# Side-chain replacements in a minibinder against an OsmC family peroxiredoxin

A protein surface that mixes small hydrophobic patches with long, charged side chains poses a double problem: a partner must cover the nonpolar groups while compensating any charges it takes out of water. The largely helical site considered here, on an OsmC family peroxiredoxin from Actinomycetes, was such a surface. All structures and binding outcomes below are computational predictions, and none came from an assay.

Target sequence: MGRLEIERVGEHEFAGRNERGATVRVGRDGAPDAFSPGELMHLAAAACVAVTVEELVTRRAGADARVVATTEHTGGVTEYDKVEITLEADLSFLDDATRARVLKAMRIAVDRQCSVSRTLKQGIPVELTIDATDRSCAA

Starting 94-residue minibinder: QLRYRVWIDPDAGRVTVEYYNDDDGRVDGTYYVEFTAYYDSDGDIIIEATDDDVDIYDLYELFIILEAEFDDDYDVDVDVDDRGRLYIRLRRKQ

Structure prediction before any mutation:
């Protein structure tokens, strides 16, 4: 994973980017046409699940199969620190035993391969450095 | 629907899977995936990617196949080794 950057581009408005030219708009809760930081965190968790299990769905249901992962919060923000992810994919054409095996493989794949989910479960330190001078710009 | 044929030969050092898709009665693509297989020190069959070209999803598909075909006689598990590589373990039930 390369360098990521968030830059202020207006009042309460930020642009995120990666080194490959992808961008995302970031703002406060409720900002139109933008994600909040909390929304990005939940979306990253849902996306990680969906990307991780995508081919287990599409190899059976075809390349155009719909795969959707959603997140939900219940109760007050300060009292609930759980991310609930629901994956929706139509595997109803499989018999019950086969579908159960596929679902088991999906859970294992997320448990072993989804770095976002594993990081959230573990918790990690967050280190902040604030550089409020131009003295370091020459380095 | 995803269809397959599997050949398991740890003595020869390999497992081979033929995958094909039979959508609306029409076969759509056929390919073979070969895996390395061997017995561990406990006598369990270990199956892992032969080289860099094996997709991790080919291992998860093999896991689903092996559970479907061998669950009566074997415990089928998938795990990672200490280098982060996926492998499947077949452990004979008592």
């Amino acid at each position: 994973m390369g360098r990521l950057e968030i830059e202020r581009v207006g009042e309460h408005e930020f642009a995120g980017r990666n080194e490959r030219g992808a961008t995302v708009r970031v703002g406060r809760d409720g900002a139109p046409d933008a994600f909040s930081p909390g929304e990005l965190m939940h979306l990253a968790a849902a996306a990680c699940v969906a990307v991780t299990v995508e081919e287990l769905v599409t190899r059976r249901a075809g390349a155009d199969a719909r795969v959707v992962a959603t997140t939900e919060h219940t109760g007050g923000v300060t009292e609930y620190d759980k991310v609930e992810i629901t994956l929706e994919a139509d595997l109803s054409f499989l018999d019950d035993a086969t579908r159960a095996r596929v679902l088991k493989a999906m859970r294992i794949a997320v448990d072993r391969q989804c770095s976002v989910s594993r990081t959230l479960k573990q918790g990690i330190p967050v280190e902040l450095t604030i550089d409020a001078t131009d003295r370091s710009c020459a380095a | 629907q995803l269809r397959y044929r599997v050949w398991i030969d740890p003595d020869a050092g390999r497992v081979t899977v033929e995958y094909y898709n039979d959508d609306d009665g029409r076969v759509d693509g056929t390919y073979y995936v070969e895996f390395t297989a061997y017995y561990d020190s406990d006598g369990d069959i270990i199956i892992e990617a032969t080289d860099d070209d094996v997709d991790i999803y080919d291992l998860y598909e093999l896991f689903i196949i092996l559970e479907a075909e061998f669950d009566d006689d074997y415990d089928v598990d998938v795990d990672v080794d200490d280098r982060g590589r996926l492998y499947i373990r077949l452990r004979r039930k008592q």

The binder initially engaged the site mainly through its first helix. Its Tyr60, Phe63 and Ile64 lay along the target helix spanning Arg101 to Gln113, while its Asp58, Glu61 and Glu67 paired with target Arg59, Arg60 and Lys104, respectively. Each candidate was made from, and compared with, the best design so far, termed the template.

## D55K, Y57K and E67Y

Together, D55K, Y57K and E67Y made predicted binding far weaker. No reliable pose emerged. Although Lys55 removed a like charge near target Glu55, the binder gave up Tyr57, which had hydrogen-bonded to the backbone of target Val51 and Thr52, and Glu67, the salt-bridge partner of target Lys104. The starting design remained the template.

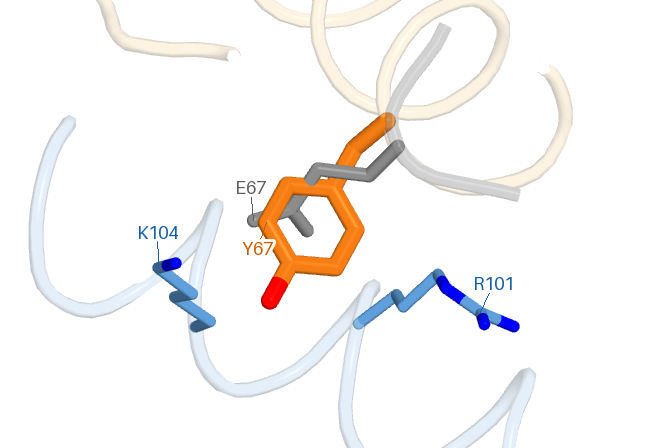
E67Y overlaid on the earlier pose, with the old side chain gray, the new one orange, and target Arg101 and Lys104 blue. Only one of the repeated predictions is pictured each time, with dashes for its possible hydrogen bonds; the text goes by what most predictions agree on, which may be fewer bonds.

## Y57R, Y60L and A68K

Here Y57R, Y60L and A68K were examined, and predicted binding was diminished. Binder Arg57 traded backbone hydrogen bonds for a salt bridge to target Glu55. Leu60 rested on target Ile108 and Ala109 without tyrosine's hydrogen bond to Gln113, while Lys68 still met target Arg101. Salt bridges also shifted elsewhere, but the new pairs apparently did not repay the losses.

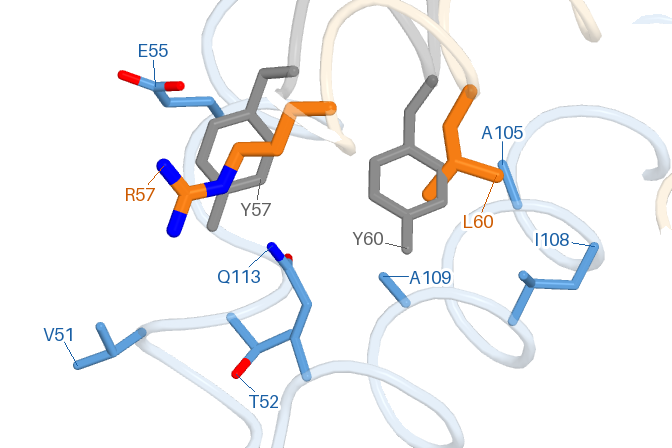
Y57R and Y60L with target Val51, Thr52, Glu55, Ile108, Ala109 and Gln113.

## Y31W, D55S and E61L

The combination Y31W, D55S and E61L was computed to be strongly unfavorable. The candidate could not be placed with confidence. Binder Tyr31 had made no stable contact and Asp55 had faced a like charge, so the most evident loss was the salt bridge from Glu61 to target Arg60, which leucine cannot form.

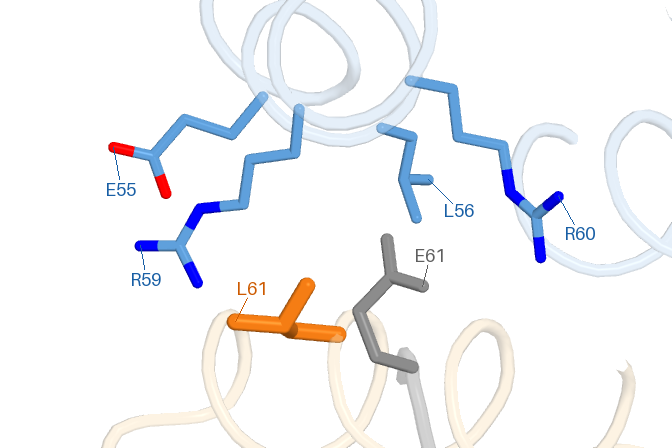
E61L with target Glu55, Leu56, Arg59 and Arg60.

## Y19F and E61D

Y19F with E61D, compared with the template, was predicted to enhance affinity. Binder Glu61 had paired only with target Arg60, whereas Asp61, one methylene shorter, bridged both Arg59 and Arg60. Binder Tyr57 and Tyr60 also gained packing against target Leu56. Better charge placement was a plausible cause, although Phe19, without stable target contact on strand 2, may have contributed. This candidate became the template.

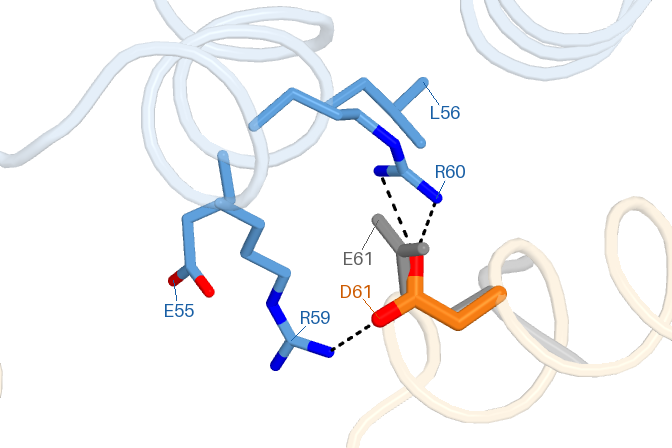
E61D with target Glu55, Leu56, Arg59 and Arg60.

## F63Q, I64Y and V76Y

With F63Q, I64Y and V76Y in the binder, modelled binding worsened sharply. The pose became uncertain. Binder Phe63 had covered target Lys104 and Ala105, Ile64 had fitted against Arg101, Val102 and Ala105, and Val76 had only grazed Lys104. A polar amide and a bulky phenol probably suited this nonpolar packing poorly.

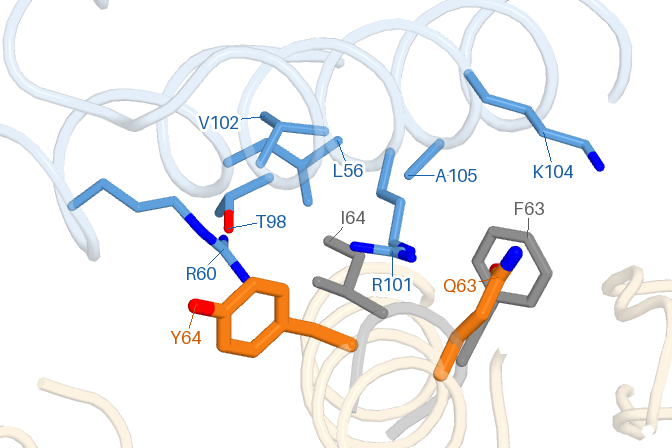
I64Y and F63Q overlaid on the earlier pose, near target Arg101, Val102, Lys104 and Ala105.

## E67Y, D79L and V80Q

Versus the template, the E67Y, D79L and V80Q candidate was expected to bind far worse. It had no dependable pose. Tyrosine could not reproduce the salt bridges from binder Glu67 to target Arg101 and Lys104. The other replacements removed an acid and a nonpolar contact beside target Arg112, so the cost may have been shared.

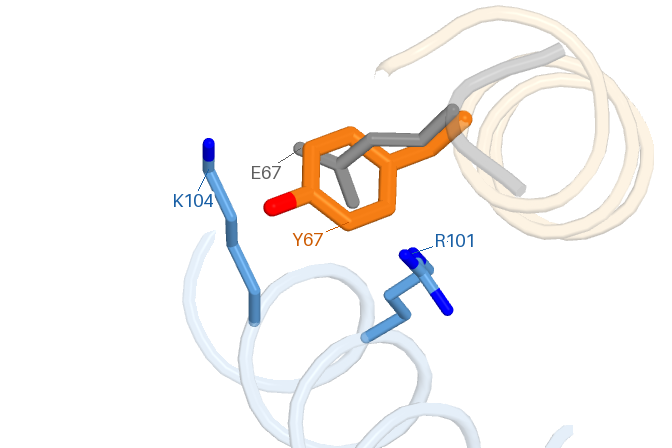
E67Y superimposed on the earlier pose, beside target Arg101 and Lys104.

## R26L, A68L and L86V

R26L, A68L and L86V made computed binding much weaker. The binder's placement was unresolved. Its Ala68 had sat against target Arg101 and its Leu86 against Arg112, while its Arg26 had no lasting contact. Leucine may have fitted poorly at position 68, but the contacts did not establish a cause.

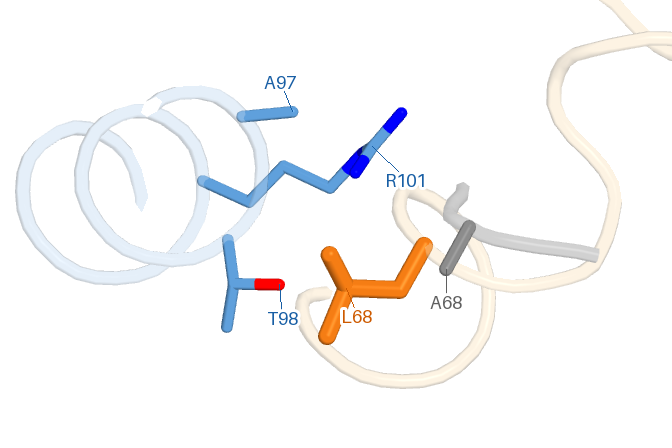
A68L overlaid on the earlier pose, with target Ala97, Thr98 and Arg101.

## I64A and E67Y

When I64A and E67Y were examined, predicted binding was greatly diminished. No convincing complex resulted. Alanine removed most of the side chain that had met target Arg101, Val102 and Ala105, and tyrosine removed the charge facing Arg101 and Lys104. Either loss could have been responsible.

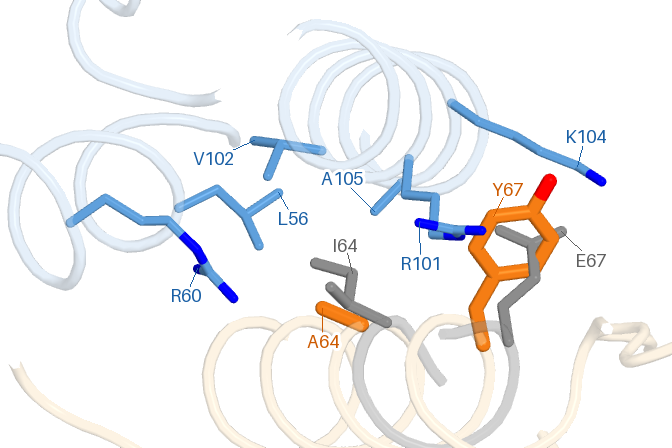
I64A and E67Y laid onto the earlier pose, with target Arg101, Val102, Lys104 and Ala105.

## I64T, D71F and D79A

The set I64T, D71F and D79A was modelled as highly unfavorable. The pose was again unreliable. Threonine retained isoleucine's branching but brought a hydroxyl to a position that had faced target Val102 and Ala105. Binder Asp71 and Asp79 had made little or no contact, though their removal may have lessened attraction to this basic site.

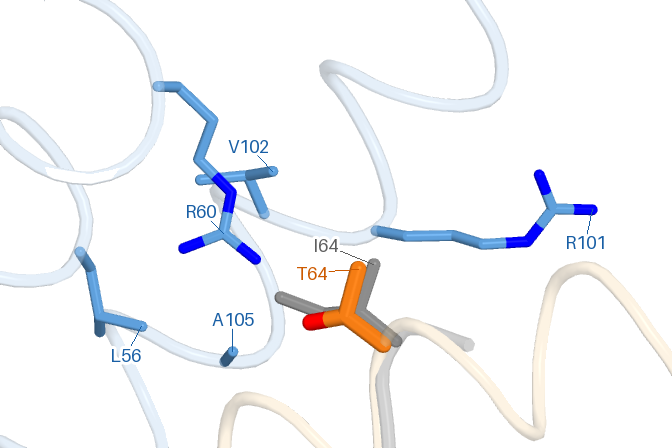
I64T overlaid on the earlier pose, with target Arg101, Val102 and Ala105.

## E67F, A68I and L86M

E67F, A68I and L86M were predicted to reduce affinity substantially relative to the template. No pose could be trusted. The first two replacements put bulky hydrophobic groups where the binder had met target Arg101 and Lys104, plausibly leaving those charges unpaired. The effect of changing binder Leu86, beside target Arg112, could not be separated.

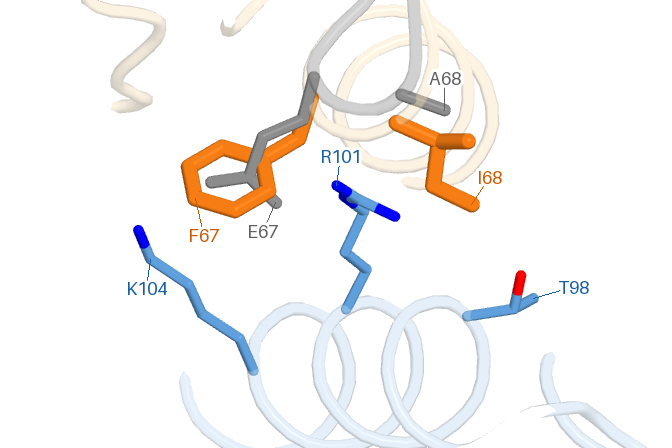
E67F and A68I superimposed on the earlier pose, with target Thr98, Arg101 and Lys104.

## D55E, D61E and I64L

For D55E, D61E and I64L, the computed verdict was much worsened binding. Charge and hydrophobicity were conserved, yet the pose became doubtful. In the template, binder Asp55 and Asp61 had both paired with target Arg59, and Ile64 had lain against target Val102. Side-chain length and branching therefore seemed to matter, although the starting design had tolerated Glu61.

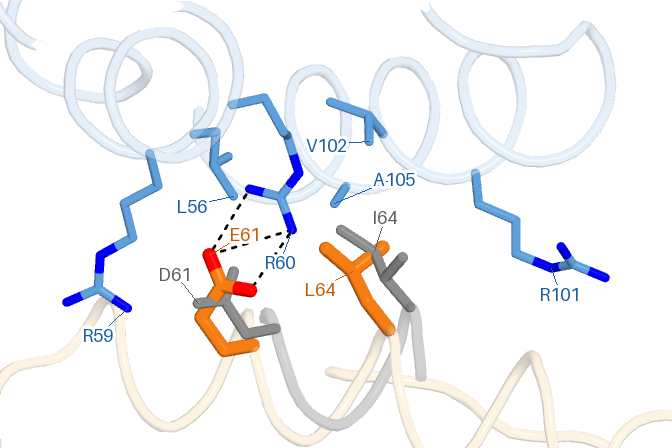
I64L and D61E with target Arg59, Arg60, Arg101, Val102 and Ala105.

## Q1L and D61T

Against the template, Q1L with D61T was modelled to bind far worse. No secure placement was found. Threonine lacked the charge with which binder Asp61 had held target Arg59 and Arg60. This seemed the likelier cause, though binder Gln1 had also touched target Leu94.

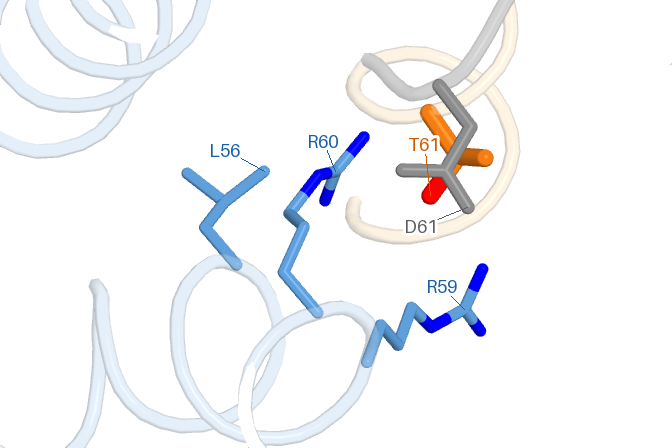
D61T overlaid on the earlier pose, with target Leu56, Arg59 and Arg60.

## Y57V, V76E and L86P

Y57V, V76E and L86P made predicted binding stronger. Binder Val57 lost tyrosine's hydrogen bond to the backbone of target Thr52 but packed against Glu55, Leu56 and Arg59, suggesting that a compact side chain sufficed. Binder Pro86 met target Gln113 in place of Arg112, Glu76 made no persistent contact, and Phe63 lost its contact with target Lys104. No replacement could be credited alone, and all three entered the template.

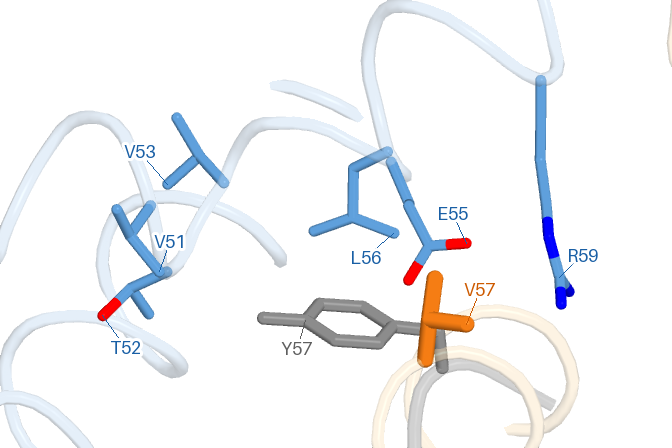
Y57V with target Thr52, Glu55, Leu56 and Arg59.

## Q1V, Y60M and V78Q

Here Q1V, Y60M and V78Q were examined, and computed binding was severely diminished. Binder Met60 still reached target Leu56 and Ile108 but offered no hydrogen bond to Gln113. Gln78 stayed on target Ile108 without the backbone hydrogen bond to Arg112, and Val1 no longer held target Leu94. The remaining packing apparently could not compensate.

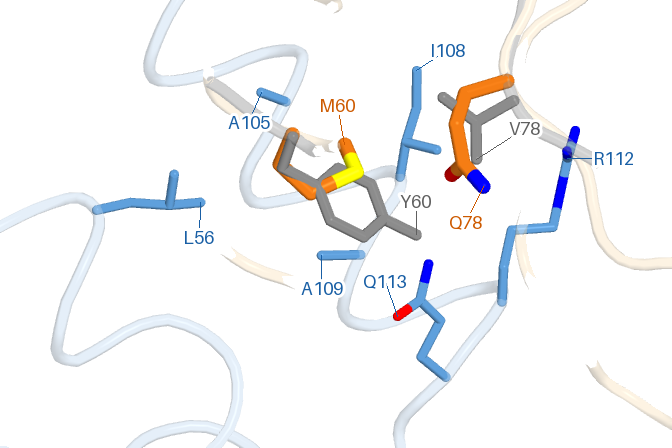
Y60M and V78Q with target Leu56, Ile108, Arg112 and Gln113.

## Y60L, D61N and P86D

Y60L, D61N and P86D were strongly unfavorable in the prediction. The complex was poorly defined. Asparagine kept roughly the shape of binder Asp61 but could not form salt bridges with target Arg59 and Arg60. The other replacements changed residues that had rested on target Gln113, so both regions may have suffered.

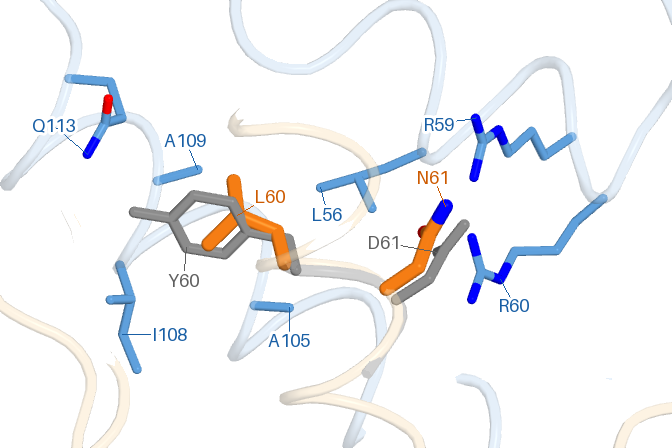
Y60L and D61N laid onto the earlier pose, with target Leu56, Arg59, Arg60 and Gln113.

## Q1G and V57T

Q1G with V57T was predicted to leave affinity about the same. Binder Thr57 preserved valine's packing and added a hydrogen bond to target Glu55, while Gly1 lost the contact with target Leu94 and merely brushed Arg60. The effects may have cancelled, or both may have been small. The template was retained.

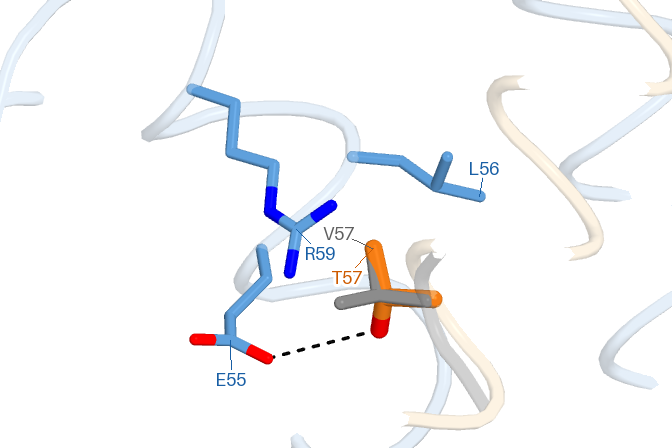
V57T with target Glu55, Leu56 and Arg59.

## D55L and G84L

With D55L and G84L, expected binding worsened greatly. No credible pose remained, despite removal of the like charge near target Glu55. Binder Gly84 had only skimmed target Gln113, so the contacts explained little. Leucine may have strained the fold there or suited the loop at position 55 poorly.

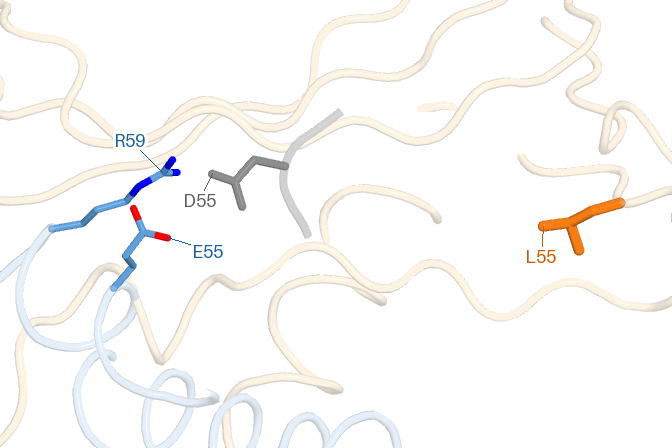
D55L overlaid on the earlier pose, with target Glu55 and Arg59.

## V6L, D55S and V57T

Versus the template, the V6L, D55S and V57T candidate was predicted to bind better. Binder Thr57 again hydrogen-bonded to target Glu55, while Ser55 removed a nearby negative charge and lightly touched target Arg59. Binder Leu6 made no stable contact. Relieved repulsion may have complemented the hydrogen bond, but neither D55S nor V57T had brought a gain in its earlier combination, and V6L could have acted through the fold. All three were kept.

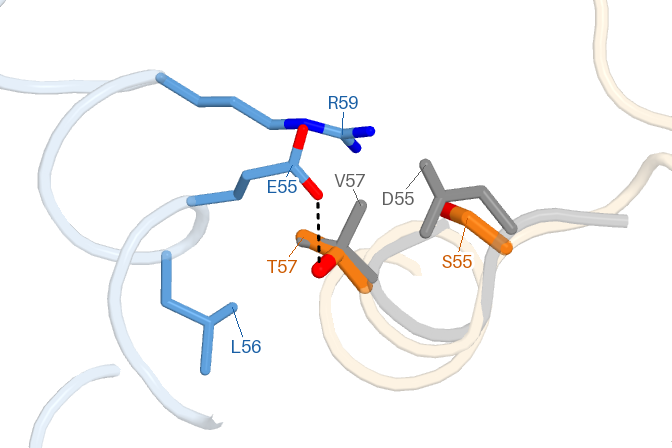
V57T and D55S with target Glu55, Leu56 and Arg59.

## The resulting design

The best design carried V6L, Y19F, D55S, Y57T, E61D, V76E and L86P. Its interface was confidently modelled, and its predicted binding far exceeded that of the starting design.

Final sequence: QLRYRLWIDPDAGRVTVEFYNDDDGRVDGTYYVEFTAYYDSDGDIIIEATDDDVSITDLYDLFIILEAEFDDDYDEDVDVDDRGRPYIRLRRKQ

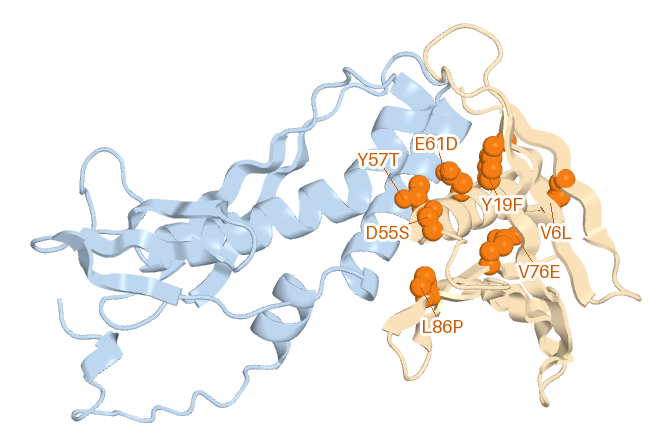
The final complex, with the target pale blue, the binder pale orange and side chains that differ from the start as orange spheres.

## What the target favored

The predictions favored a binder helix with a hydrophobic face bordered by acids. Tyr60 combined packing on target Leu56, Ile108 and Ala109 with a hydrogen bond to Gln113, while aromatic Phe63 and branched Ile64 covered the surface around target Ala105. Binder Asp58 paired with target Arg59, the short Asp61 with both Arg59 and Arg60, and Glu67 with Lys104. Near target Glu55, small neutral residues fared best: serine at binder position 55 and threonine or valine at 57. Beyond the helix, binder Asp77, Val78 and Val80 engaged target Arg112, and Pro86 met Gln113.

The predictions disfavored candidates that removed the charge at binder position 61 or 67, replaced Tyr60, Phe63 or Ile64, or enlarged Ala68. Because every candidate combined replacements, these preferences remained inferences, best supported where they recurred, at positions 60, 61, 64 and 67.